Designing a minibinder against an Actinomadura DUF5753 protein

Our target is a DUF5753 domain-containing protein from Actinomadura, possibly a single domain of it: MTRRTDKKKAYWDKGDSLLAWTVIDEAVLARPVGGAEVMRKQLEHLLELATLSHVSLRVVPFSSGEHMGLDGSMQIFGLEDRDVAYSGALNGGRLIETPGEVRELSITSDRIGVKAASEEAAREIVEQYLERYT

And this is our starting minibinder, 65 residues long: SPVERAKALLRRPPSGVYQVLRGEALLEFLGIDPDDYESPSEVRREALRLLREAHREVVEARRRR

This is the structural model for those sequences.
């Protein structure tokens, strides 16, 4: 226990406290994929994860009058010495390791962040949809 | 299994999801225990290997459909 904790601190003690950052377009919440019960369970889990101090959950609301501007999904995996990205698409997507290309995709996060509601507002939006599927 | 967890990450987000995973959260999603390795570089190399393998398997599975 103590040895594992000390080793984790050595790897991650670099001043970056936010380890998971997720932004969801409100349209994703509004589409009850798998039906109401499946959506309820997924939203309950999402709200549970959002209580963690190292997790950020935000939503781009319909009221912003904008959408995320993504054609598909995008994930960035931080490996400390470099980042790797995955751009999801209907035909399987791309794993992107080229530093310049990954850096350009990371700039997208700034643009999405401008459009997204606060974490507190996002929780409220998710709770509204959860209530809808109850 | 670590490979199955990595594949789940690559399949999971529908259109309209943007996600960044770093550090401990990334390792947890991949099922990597840093205590099993001697250095951060070994941990990072394993994480990259898993992502590459999972991507290859997801692409191959979709092409078979």
């Amino acid at each position: 226990m103590t040895r594992r904790t000390d080793k984790k601190k050595a790897y991650w003690d670099k001043g970056d406290s936010l380890l998971a950052w997720t932004v969801i377009d409100e349209a994703v919440l509004a589409r009850p994929v798998g039906g109401a019960e499946v959506m309820r369970k997924q939203l309950e889990h999402l709200l549970e994860l959002a209580t963690l101090s190292h997790v950020s959950l935000r939503v781009v609301p319909f009221s912003s009058g904008e959408h995320m501007g993504l054609d598909g999904s995008m994930q960035i995996f931080g490996l400390e010495d470099r980042d790797v990205a995955y751009s999801g698409a209907l035909n399987g997507g791309r794993l992107i390791e080229t530093p310049g290309e990954v850096r350009e995709l990371s700039i997208t996060s700034d643009r999405i962040g401008v459009k997204a509601a606060s974490e507190e507002a996002a929780r409220e939006i998710v709770e509204q949809y959860l209530e809808r599927y109850t | 299994s670590p490979v199955e967890r990595a594949k789940a990450l690559l399949r999971r987000p529908p259109s309209g999801v943007y996600q960044v995973l770093r550090g401990e959260a990334l390792l947890e999603f991949l099922g990597i225990d840093p205590d099993d390795y001697e250095s951060p570089s070994e941990v990072r190399r394993e994480a990259l290997r898993l992502l590459r393998e999972a991507h290859r398997e997801v692409v191959e599975a979709r092409r078979r459909r």

Let's look at the site. The binder lays a strand, residues 17 to 21, between two target strands, pairing with the target backbone around W21 and V23 on one side and M74 and I76 on the other. The binder's helices cover target F77, L79 and Y86 and reach a target helix bearing Y11. Every structure and binding outcome here is a computational prediction, not a measurement. Each mutant builds on the best design so far, the current lead.

We begin with P40R, in the binder's third helix, where proline rests against target Y11. Per the model, P40R probably enhances recognition of the target. The arginine forms a salt bridge with target E80, suggesting that positive charge suits this acidic loop. We carry P40R forward.

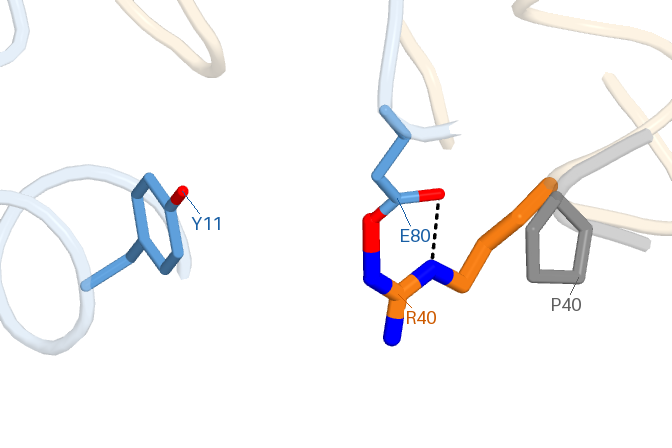
P40R, with the old side chain in gray, the new one in orange, and target Y11 and E80 in blue. Throughout, dashed lines are the polar contacts of just the one model drawn; some don't hold up in repeat predictions, and the text doesn't count them.

Next come V20R and R44E. The strand valine touches target W21 and I76, while the third-helix arginine pairs with target E80 and D81. Should both mutations be made, recognition is predicted to deteriorate. Binder R20 gains a salt bridge to target D110, but binder E44 puts negative charge beside target E80. That repulsion and the lost bridges may outweigh any gain.

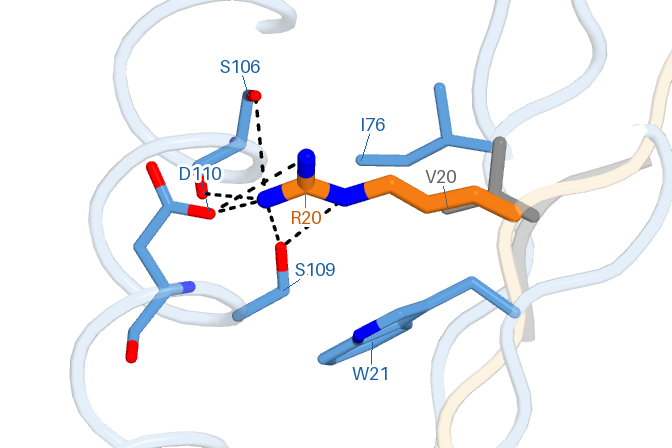
V20R with target W21, I76, S106, S109 and D110.

Now take V20R with E24P and A25M, the latter two in the second helix, where glutamate touches target W12 and alanine touches target L19. After these mutations, the predicted affinity is higher. R20 keeps the valine's contacts, hydrogen-bonds to target S106 and S109, and pairs with target D110. The proline meets target L19, and the methionine spreads across target L19, A20, H54 and V55. Both polar bonds and fuller packing may contribute. All three join the current lead.

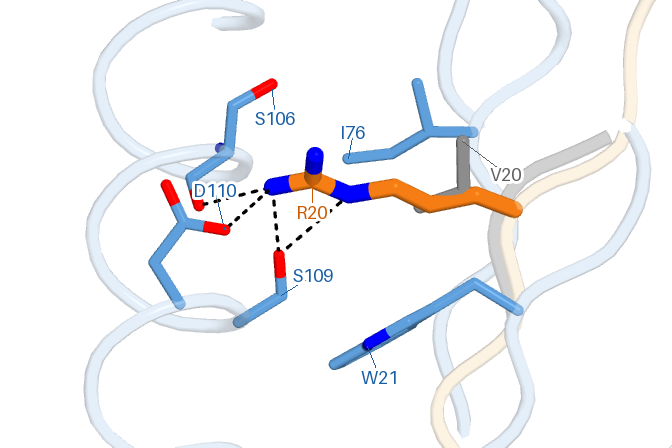
V20R among target W21, I76, S106, S109 and D110.

S41E and R44E both lie in the third helix. The serine has no lasting contact, and the arginine bridges to target E80 and D81. This mutant's computed affinity probably sinks below the current lead's. Binder E41 finds no partner, and E44, despite a hydrogen bond to target Y11, again faces target E80. Charge mismatch is the likely cost.

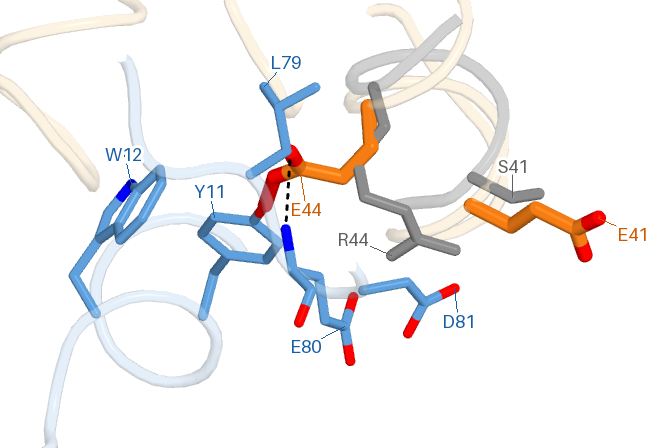
R44E and S41E with target Y11, W12, L79, E80 and D81.

Consider L27D, E38I and R44I. The second-helix leucine touches target Y11, the loop glutamate grazes target K7, and the arginine holds the acidic loop. For this mutant, modelled binding is greatly diminished. The binder shifts, with I44 against target F77 and neither D27 nor I38 making steady contact. Losing hydrophobic packing and salt bridges together may unseat it.

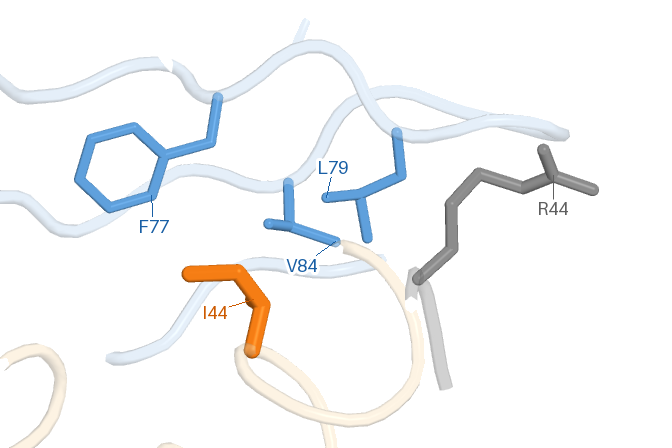
R44I with target F77, L79 and V84, the earlier binder overlaid on the mutant's pose.

R22S sits just past the binder's strand. The arginine pairs with target D13, bonds to the backbone of target D16 and L18, and touches target L19 and G78. Per the model, R22S probably impairs recognition. Serine bonds to the target backbone at S17 and L19, but seems too short to replace that wider network.

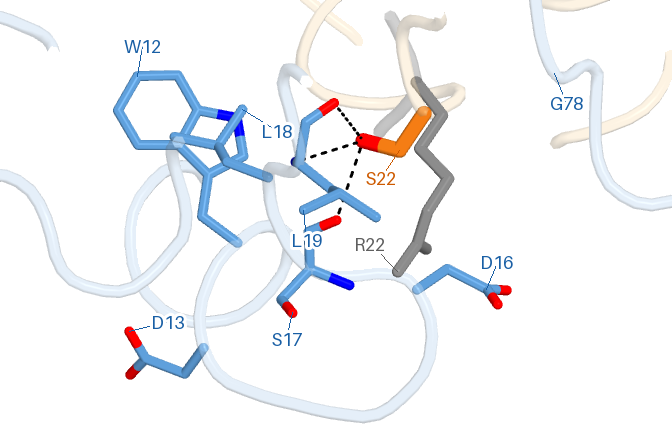
R22S with target D13, D16, S17, L18, L19 and G78.

What about R20L, R22F and R52E? These arginines, in the strand, loop and third helix, pair with target D110, D13 and E97, respectively. Should all three be replaced, recognition is expected to deteriorate sharply. The model cannot place the binder reliably, so lost charge pairing is only a plausible explanation.

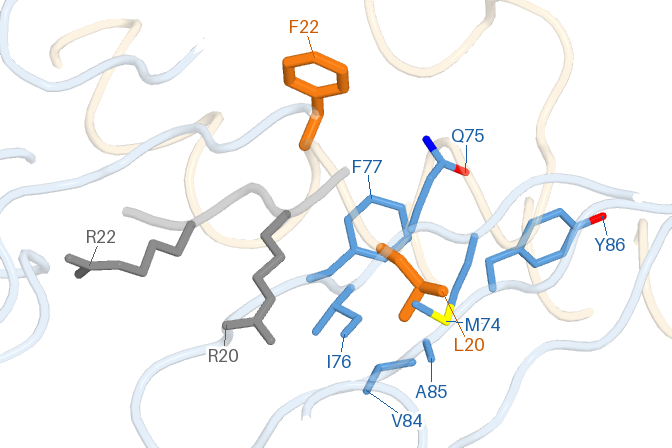
R20L and R22F, overlaid on the earlier design's pose, with target M74 to F77 and V84 to Y86.

Toward the end of the third helix we have V58I and R62H. The valine has no steady partner, and the arginine only brushes target G92. After these mutations, the computed affinity is higher. Isoleucine reaches target G92, while histidine lies against target N91 and bonds to the backbone of target L90. Together they appear to fasten the helix to this loop, and we keep both.

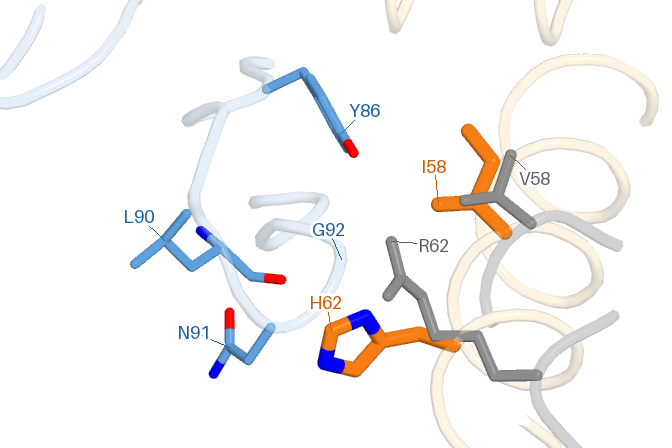
R62H and V58I with target Y86, L90, N91 and G92.

Next are L10F, V17T and L26K. Binder L10, in the first helix, touches target F77 and Y86; V17 pairs with the backbone of target M74; and L26, in the second helix, touches target F77. This mutant's predicted affinity probably falls far below the current lead's. Phenylalanine keeps the same partners and threonine adds target I24, but lysine leaves target F77 for G78 and L79. Taking a hydrophobic neighbour from that ring may be the main cost.

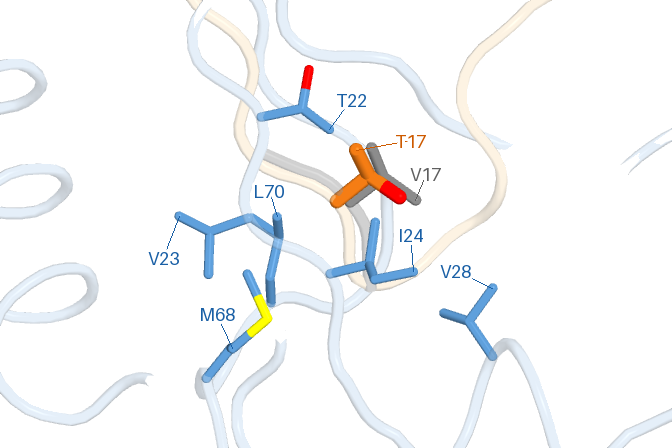
V17T with target T22, V23, I24, V28, M68 and L70.

Now L21G, R22I and L48R. The strand leucine touches target A20 and F77, the arginine engages target S17 to L19, and the third-helix leucine touches target L79. Here predicted binding is greatly diminished. Glycine retains only backbone pairing, isoleucine touches just target D16, and R48 pairs with target D81 but approaches the positive target R82. Lost packing and hydrogen bonds plausibly outweigh the new bridge.

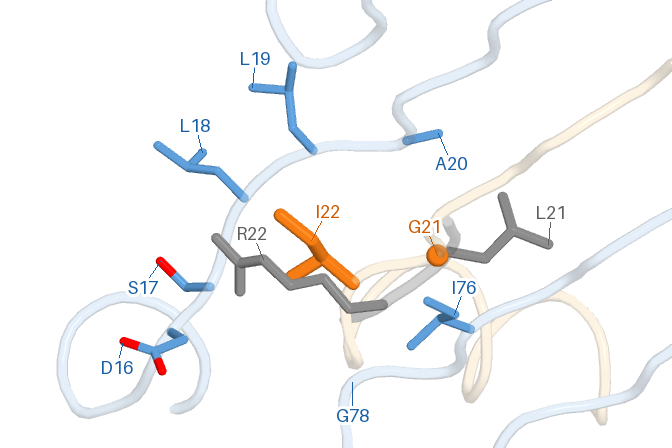
R22I and L21G with target D16 to A20, I76 and G78.

R20I and L51M change the arginine that reaches target D110 and a third-helix leucine against target F77. Per the model, the pair probably impairs recognition. Methionine adds target L79 and V84, while isoleucine keeps target W21 and I76 but drops the polar bonds of the arginine side chain. That loss is a likely cause, though this mutant cannot separate the two.

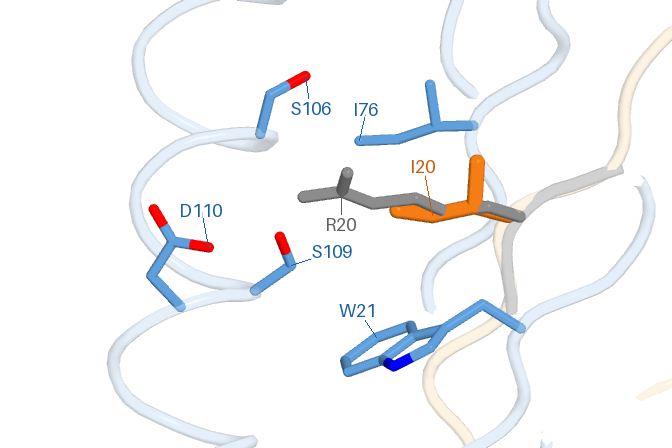
R20I with target W21, I76, S106, S109 and D110.

R20V, on its own, restores the starting residue where arginine engages target S106, S109 and D110. Should we make it, recognition is predicted to deteriorate. Valine preserves the strand pairing and contact with target W21 and I76, but reaches none of those polar partners. This isolates a benefit of R20, most likely from its long, charged side chain.

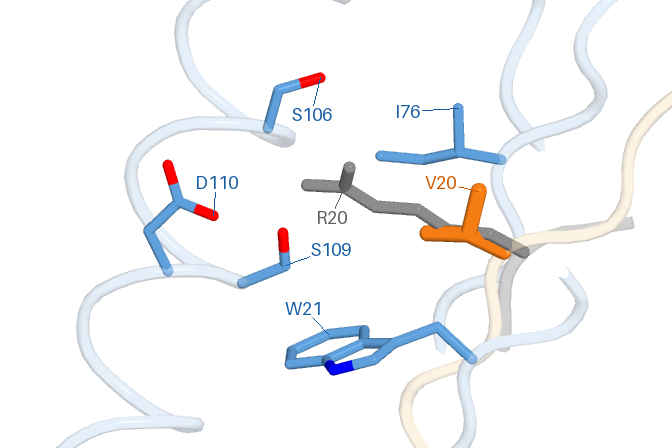
R20V with target W21, I76, S106, S109 and D110.

Back in the third helix, L51Y and I58A replace residues touching target F77 and G92, respectively. After these mutations, the modelled affinity is much lower. Tyrosine contacts target F77 and V84, while alanine loses target G92 and only skims target Y86. The bulkier ring may fit poorly as the shorter side chain loosens the helix end.

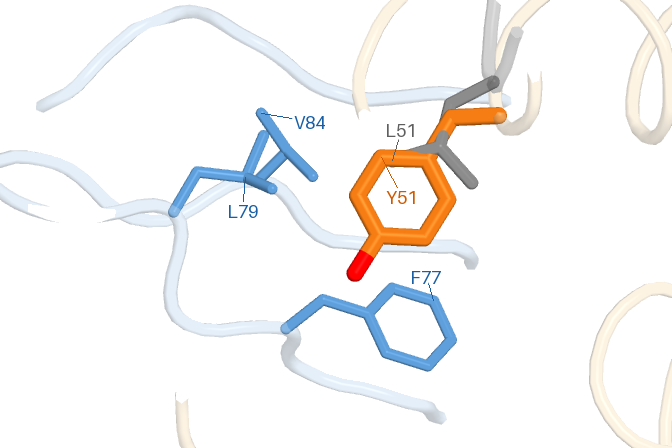
L51Y with target F77, L79 and V84.

Take L10R and Y18I. The leucine covers target F77 and Y86, and the strand tyrosine nestles among target L70, M74, T108, S109 and I112. This mutant's computed affinity probably drops below the current lead's. Isoleucine keeps most of those neighbours, but arginine finds no steady contact, and binder L9 lets go too. That suggests a loosened first helix.

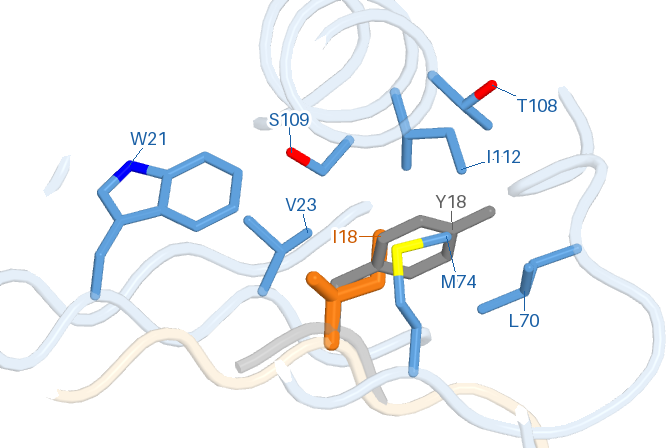
Y18I with target W21, V23, L70, M74, T108, S109 and I112.

L51E changes only the leucine against target F77. For this mutant, expected binding is greatly diminished, and no reliable binding arrangement emerges. A likely reason is the cost of stripping water from a carboxylate to bury it against an aromatic surface.

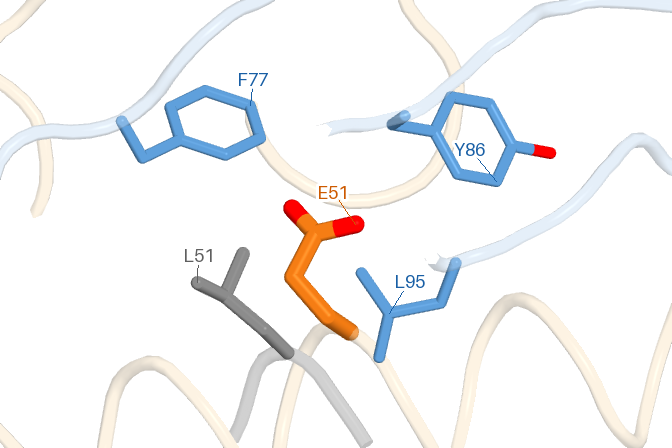
L51E, overlaid on the earlier design's pose, with target F77, Y86 and L95.

Now pair S15V with L26K. The loop serine bonds to the backbone of target G72, and the leucine touches target F77. Per the model, the pair probably impairs recognition severely. Valine still touches target G72 but loses the bond, and lysine again turns to target G78 and L79. Both L26K mutants fare badly, which casts suspicion on lysine without isolating it.

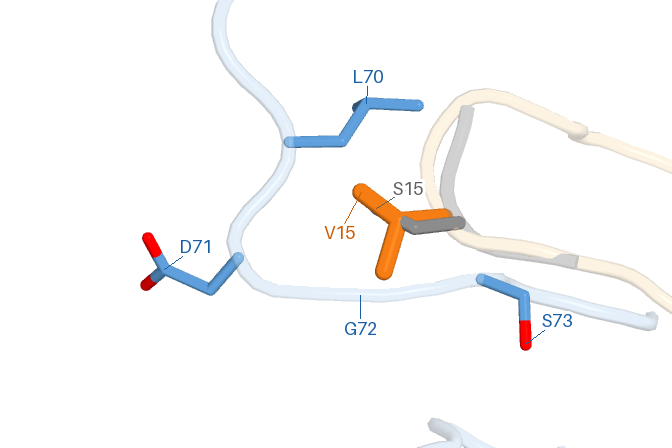
S15V with target L70, D71, G72 and S73.

L10E, V17K and L51A change two leucines on target F77 and the valine paired with target M74. After these mutations, the predicted affinity is much lower. The binder shifts: glutamate pairs with target K41, lysine meets target D25, and alanine touches target Q75, F77 and Y86. Weaker hydrophobic packing may let the first helix wander.

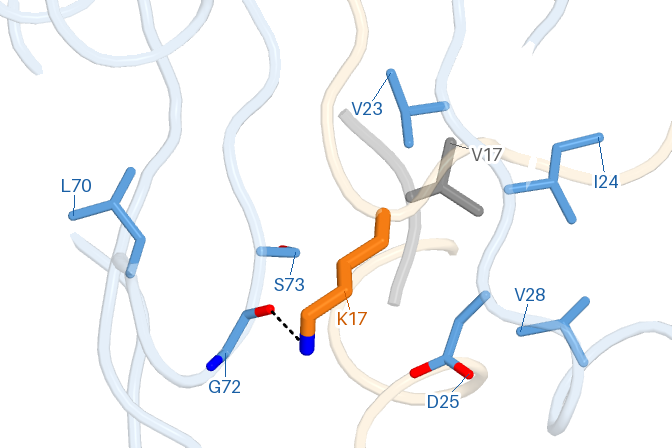
V17K with target V23, I24, D25, V28 and G72.

Consider M25R, R40H and L48M. The methionine covers target L19, A20, H54 and V55, the arginine pairs with target E80, and the leucine touches target L79. This mutant's modelled affinity probably sinks below the current lead's. R25 touches only target L18 and H54, and H40 has a hydrogen bond to target E80 in place of the salt bridge. M48 adds target V84 and E97, apparently too little to compensate.

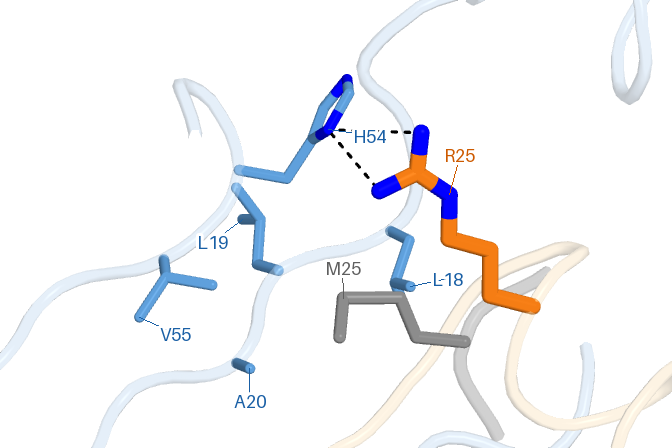
M25R with target L18, L19, A20, H54 and V55.

Our best design therefore carries V20R, E24P, A25M, P40R, V58I and R62H. It is predicted to bind far better than the start, with a confidently modelled interface: SPVERAKALLRRPPSGVYQRLRGPMLLEFLGIDPDDYESRSEVRREALRLLREAHREIVEAHRRR

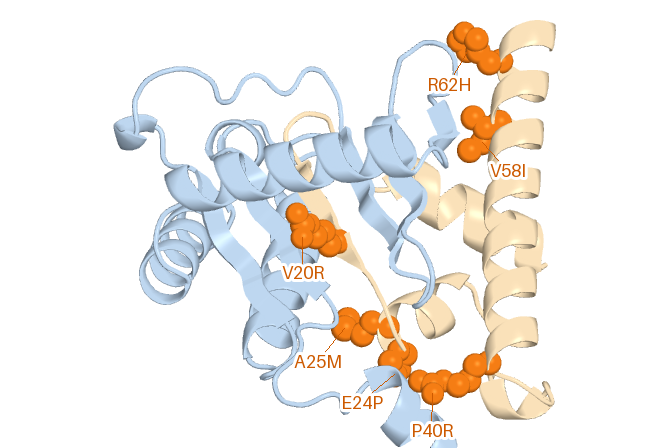
The final complex, with the target pale blue, the binder pale orange, and side chains that differ from the start as orange spheres.

So what does this target want? The predictions favor a binder strand at positions 17 to 21, paired on both edges, with Y18 and L21 supplying packing. They favor arginine at 20, reaching target S109 and D110, and at 22, reaching the loop around target L18. Around target F77 they favor leucines at binder positions 10, 21, 26 and 51. Single mutations support R20, R22, R40 and L51; the other preferences are inferred from combinations.

Farther out, the predictions favor arginines at 40 and 44 facing target E80 and D81, nonpolar P24 and M25 over target L19, and I58 with H62 along the target's L90 to G92 loop. They argue against putting charge into the hydrophobic cluster around target F77, facing the acidic loop with an acid, or trading the long arginines at either 20 or 22 for side chains that cannot make their polar contacts.